The target is a response regulator receiver domain-containing protein from Bauldia litoralis.

Target sequence: MKRTAGGPLSGLSVLIVEDEFLIAVEAQRIIEEAGAASAWPVNSVDAARKHLANQSVDVVILDMRLGDGDSGGLMAELLACGTPFVIASGLAMTHSHAAVVVMKPYRDIDLVDAILATMASSRNS

Starting nanobody, numbered sequentially along the chain: QVQLQESGGGLVQAGGSLRLSCAASGRTDSLEGMGWFRQAPGKEREFVAAVNLEYGGTYNADSVKGRFTISRDNAKNTVSLQMNSLKPEDTAVYYCAASSRFNLRAERYEYWGQGTQVTVSS

This is the structural model for those sequences.
Amino acid sequence: MKRTAGGPLSGLSVLIVEDEFLIAVEAQRIIEEAGAASAWPVNSVDAARKHLANQSVDVVILDMRLGDGDSGGLMAELLACGTPFVIASGLAMTHSHAAVVVMKPYRDIDLVDAILATMASSRNS
Amino acid sequence: QVQLQESGGGLVQAGGSLRLSCAASGRTDSLEGMGWFRQAPGKEREFVAAVNLEYGGTYNADSVKGRFTISRDNAKNTVSLQMNSLKPEDTAVYYCAASSRFNLRAERYEYWGQGTQVTVSS
Repeated sequence: MKRTAGGPLSGLSVLIVEDEFLIAVEAQRIIEEAGAASAWPVNSVDAARKHLANQSVDVVILDMRLGDGDSGGLMAELLACGTPFVIASGLAMTHSHAAVVVMKPYRDIDLVDAILATMASSRNS
Repeated sequence: QVQLQESGGGLVQAGGSLRLSCAASGRTDSLEGMGWFRQAPGKEREFVAAVNLEYGGTYNADSVKGRFTISRDNAKNTVSLQMNSLKPEDTAVYYCAASSRFNLRAERYEYWGQGTQVTVSS
């Protein structure tokens, strides 16, 4: 079917900031199967910053609870640079006024829809 | 092509330690990831640990978190797995694997070693 050849995330480069293996590997699978050009997992804020310093990405999936990282600081940097992002959270937090949030555990479609939503919001700004 | 050679396996008592090594040779300049998988008899191959060769970040399976540490020698194309507090459940053939793009999914790894046996006795 032609609808599955490109996928809804076709051509996108996605950075996944997640330190839990099972969550990171599942996010990578979802994003790759949705057609993304890349789905790059990193396990810390420092690794995310290094990646962003060397590579442009279309969207960041940011876990708000990283074991040794400052997710709030990274979020502020993404906002300042205008880089689209999705917050992955186990909590229904109010940081979401301007940010797209996906609740963990999420279904495949929930993550894909959140990525598309934040990309659409960024394009309108 | 890339060739991977594991070493360091063997027999060890529960609570003991082993250090596995994997040397990569050939066209290694294009590799972004290396890692370890294991397979116990009658079970599917499972992820153990991986390292991003570009930035050094690592992942560990929950079952080995806190006990196993993957590391890379920056001056060599060698990845090691330090295995501490070994349990009988860790008994398996351990495979080194490498990929051109960093990935956590086994089916995305292009190069595989022959495996090294680790046996943990009670």

Every structure and every change in binding described here is a prediction, not a measurement.

Q: What happens with R105Y, in the binder's CDR3?

A: The change is predicted to be highly damaging. R105 lies against the target's R29 and forms salt bridges with E32 and E33 on the same helix. Tyrosine has no positive charge to offer these glutamates, which may be why the candidate finds no reliable binding position.

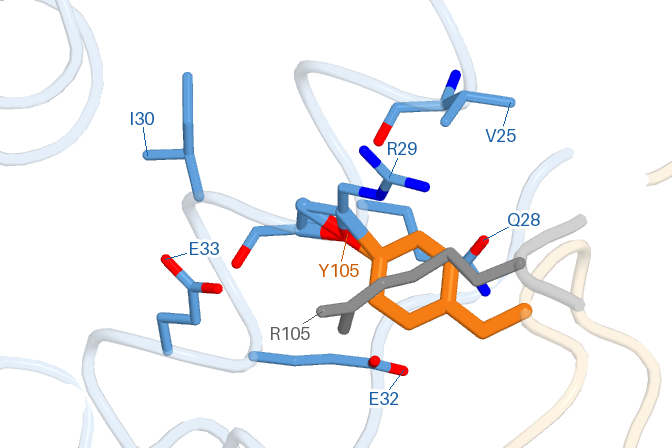
R105Y near target Q28, R29, E32 and E33, with the old side chain gray, the new one orange and target residues blue. Dashes in these pictures mark polar contacts in a single prediction; some don't hold up in repeat predictions, and the text doesn't count them.

Q: How does R105K fare at the same position?

A: It is predicted to destabilize the complex severely, leaving its arrangement uncertain. Lysine keeps the charge, so charge alone seems insufficient. Arginine's longer reach and broad guanidinium group probably let it engage the target's E32 and E33 together.

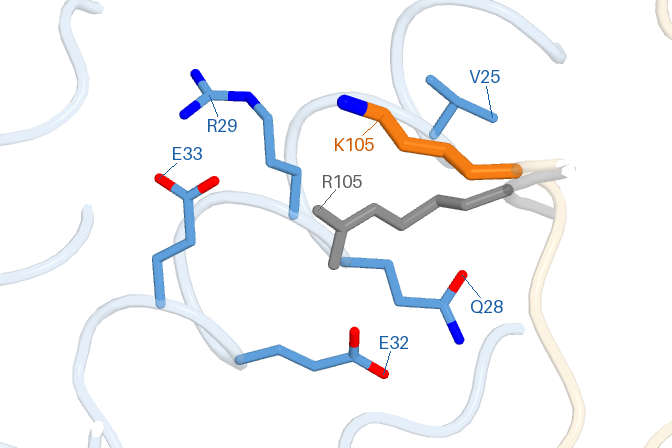
R105K beside target R29, E32 and E33.

Q: What does L104M do, one step back along CDR3?

A: The modelled interaction gets much weaker. L104 sits against a hydrophobic patch of target F21, A24, V25 and P41, while its backbone hydrogen-bonds to Q28. Methionine is also hydrophobic, but it is unbranched and more flexible. The candidate has no dependable placement, suggesting that shape matters on this patch.

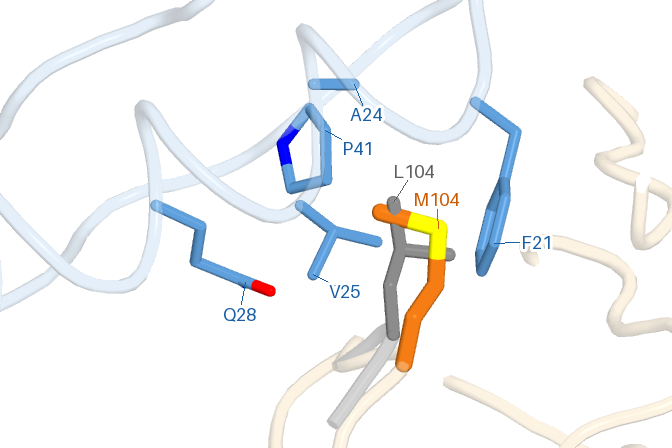
L104M among target F21, A24, V25, Q28 and P41.

Q: In the binder's CDR2, what comes of Y59V?

A: The modelled interface deteriorates sharply. Y59 hydrogen-bonds to the backbone of target E18 and V42 and nestles among D19, F21, A24, P41, V42 and N43. Valine is much shorter and has no hydroxyl, so it probably gives up both kinds of contact. No trustworthy complex emerges.

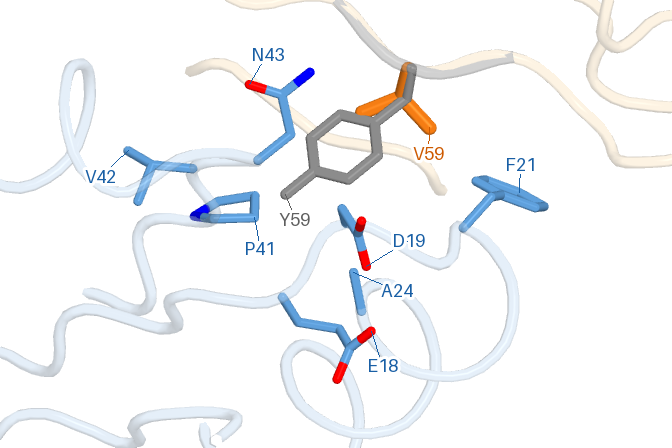
Y59V laid onto the parent's pose, with target E18, F21, P41 and V42.

Q: And Y59D?

A: This is predicted to be very damaging, with the docking left unresolved. Aspartate is polar, but it lacks the ring and reach of tyrosine. It would also bring a negative charge toward the target's acidic E18 and D19, a likely further cost.

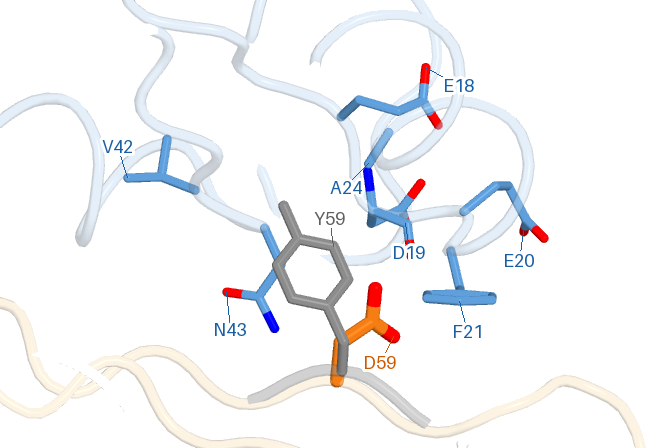
Y59D laid onto the parent's pose, with target E18, D19, E20 and F21.

Q: What is the effect of L104P in CDR3?

A: The complex is predicted to be strongly destabilized, and no convincing binding mode appears. Proline cannot extend across the target's hydrophobic patch as leucine does. It also constrains the loop and removes the backbone NH, which could disturb the hydrogen bond to target Q28.

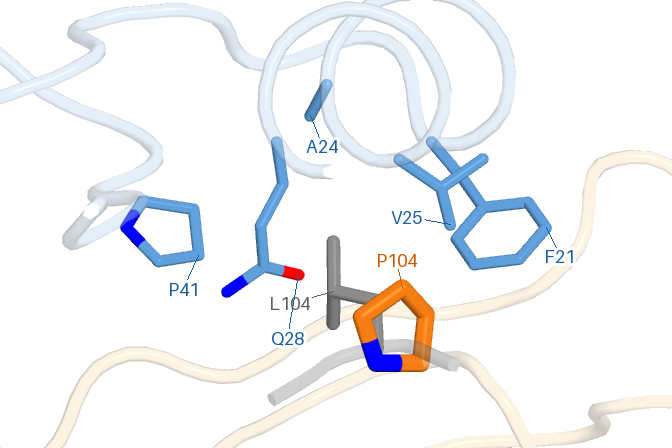
L104P laid onto the parent's pose, with target F21, A24, V25, Q28 and P41.

Q: How does Y59I compare with the parent?

A: The modelled interaction is far weaker, again without a settled orientation. Isoleucine offers more hydrophobic bulk than valine, but its side chain cannot hydrogen-bond to the backbone of target E18 or V42. The site seems to need a ring and a polar tip together.

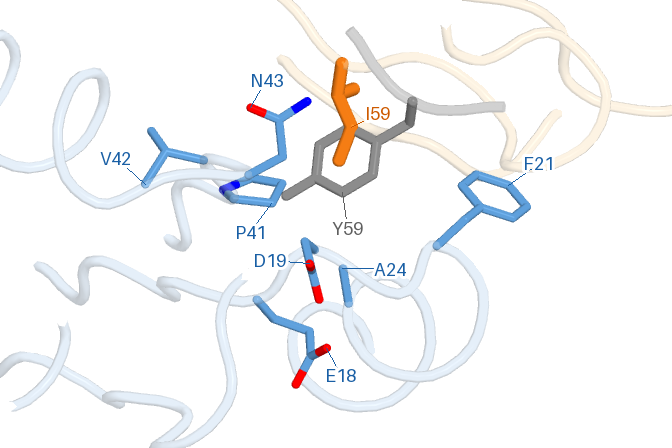
Y59I near target E18, D19, F21, A24, P41 and V42.

Q: What follows from N103Y in the binder's CDR3?

A: The change is predicted to be damaging. N103 rests against the target's Q28 and hydrogen-bonds to its E32. A large ring may be hard to fit so close to the helix, though the candidate's position is too uncertain to show a clash.

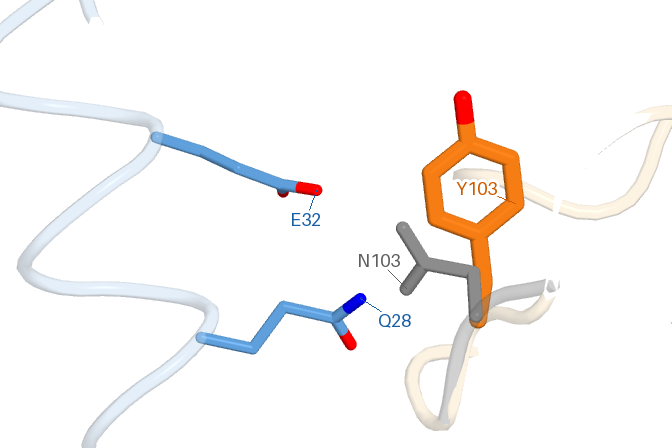
N103Y beside target Q28 and E32.

Q: What about E32N, in the binder's CDR1?

A: The modelled interface deteriorates badly, and the nanobody cannot be placed reliably. The binder's E32 leans on target W40, and asparagine is shorter and uncharged. That modest contact does not explain so large a loss.

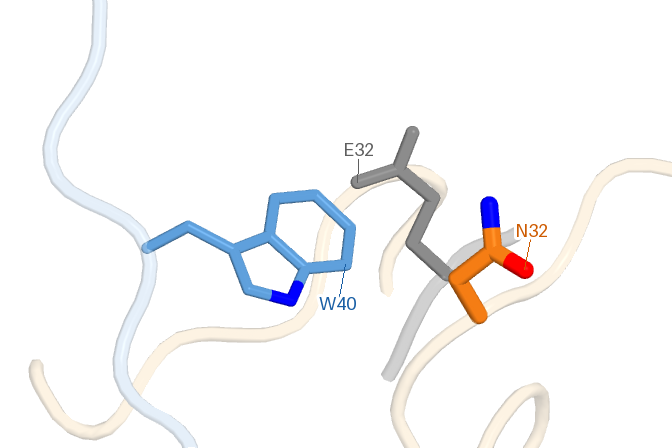
The binder's E32N change next to target W40.

Q: What does E54V do in the binder's CDR2?

A: It is predicted to be advantageous. The glutamate only grazes target W40, whereas valine packs against it, and the binder's F102 gains contact with W40 too. A compact nonpolar side chain probably suits the indole surface better than a carboxylate that prefers water. This candidate becomes the parent.

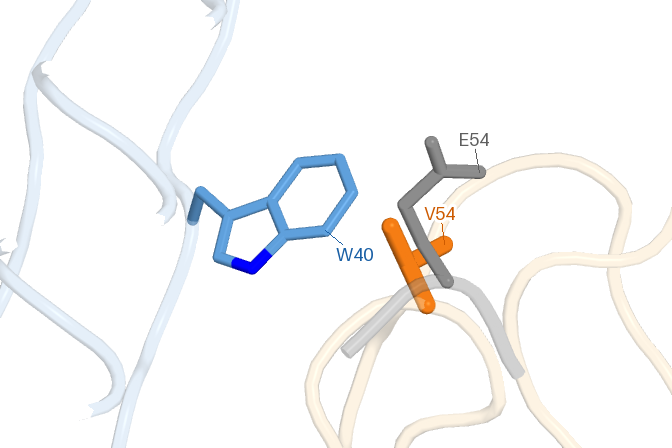
E54V next to target W40.

Q: On the new parent, how does L104F fare?

A: The modelled interaction gets weaker. Phenylalanine still covers target F21, A24, V25 and P41, and it touches Q28, but the backbone hydrogen bond to Q28 is gone. The binder's A61 gains contact with target F21, while its F102 loses W40. The larger ring may shift the loop, so L104 stays.

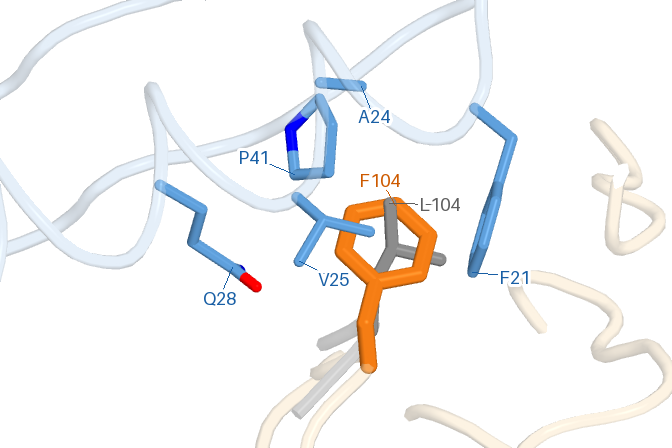
L104F among target F21, A24, V25, Q28 and P41.

Q: Back at binder position 103, what comes of N103D?

A: It is predicted to destabilize the complex greatly. Aspartate hydrogen-bonds to target Q28, but it puts a negative charge beside target E32, formerly the asparagine's hydrogen-bond partner. The binder's R105 loses its contact with R29 and its salt bridge to E33, and its Y55 loses a hydrogen bond to H51. Repulsion plausibly unsettles the wider interface.

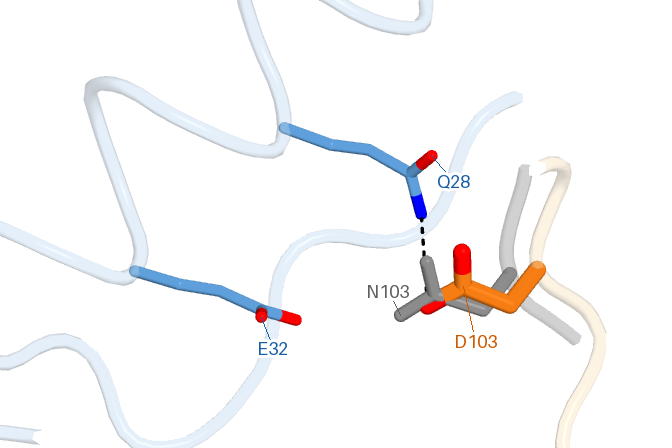
N103D beside target Q28 and E32.

Q: And N103T?

A: The modelled interface improves. Threonine exchanges the hydrogen bond to target E32 for one to Q28, and the binder's R105 now also rests on Q28. Aspartate bonded to Q28 as well, so the advantage probably lies in doing so with a small, neutral side chain. The change joins E54V in the parent.

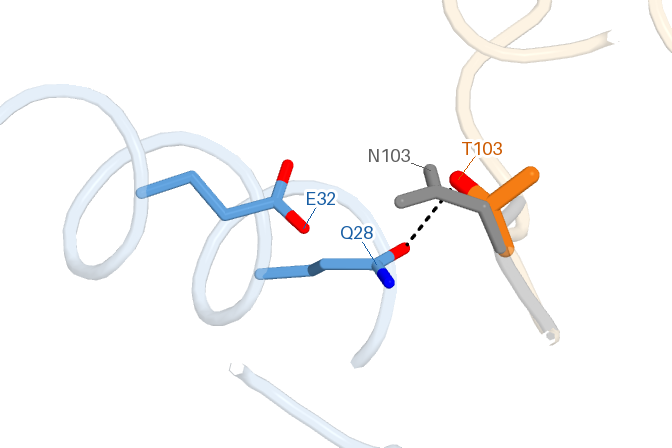
N103T beside target Q28 and E32.

Q: What happens with L104H in CDR3?

A: The change is predicted to be severely damaging, with no credible docked arrangement. Histidine would set a flat, polar ring where leucine meets target F21, A24, V25 and P41. Both its shape and its polarity are likely to be a poor match, and the parent is kept.

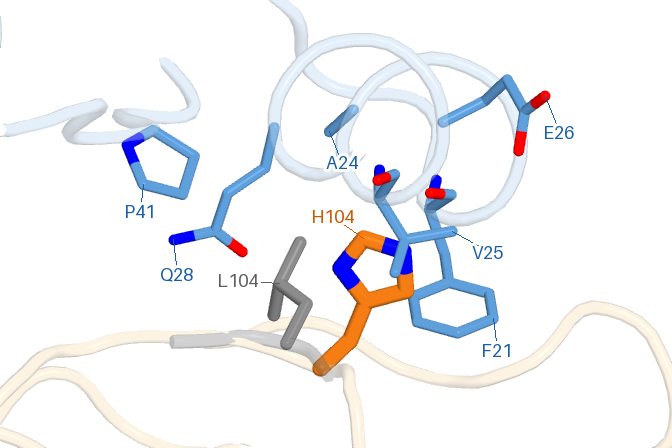
L104H laid onto the parent's pose, with target F21, A24, V25, Q28 and P41.

Q: What is the effect of N52D in the binder's CDR2?

A: It is predicted to stabilize the complex. Asparagine only brushes target W40 and P41, while aspartate lies against W40 and hydrogen-bonds to it, presumably accepting from the indole NH. The binder's Y55 also gains contact with target N54. The change is carried forward.

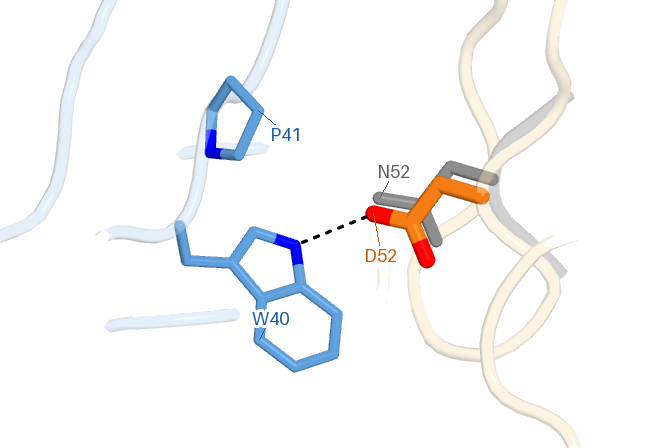
N52D near target W40 and P41.

The best design overall combines E54V, N103T and N52D. It is predicted to bind far better than the starting nanobody, and its interface is modelled with confidence.

Final sequence: QVQLQESGGGLVQAGGSLRLSCAASGRTDSLEGMGWFRQAPGKEREFVAAVDLVYGGTYNADSVKGRFTISRDNAKNTVSLQMNSLKPEDTAVYYCAASSRFTLRAERYEYWGQGTQVTVSS

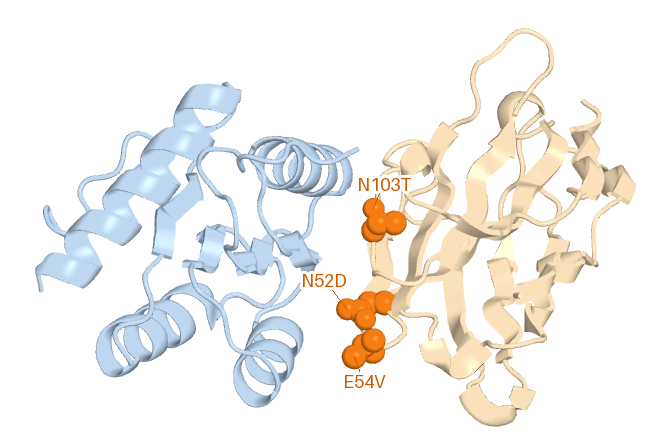
The final complex, with the target pale blue, the binder pale orange and the changed side chains as orange spheres.

For this target, the predictions favor keeping the binder's Y59, L104 and R105. Y59 supplies an aromatic ring and hydrogen bonds to the target backbone around E18 and V42. L104 provides a branched aliphatic fit to the patch of F21, A24, V25 and P41. R105 pairs with the target's E32 and E33, helped at E32 by the binder's R108, which was never varied.

Around target W40, the predictions favor a small hydrophobe at binder position 54 and a hydrogen-bond acceptor, aspartate, at 52. They also favor retaining the binder's E32, for reasons that remain unclear. At binder position 103, they prefer a small, neutral side chain that can hydrogen-bond to target Q28.

The changes to avoid, by these predictions, are a negative charge or bulky ring at binder position 103, shorter side chains at 59, and rings or proline at 104. Even the conservative-looking R105K and L104M are predicted to be very costly, so the shape of a side chain deserves as much attention as its chemical class.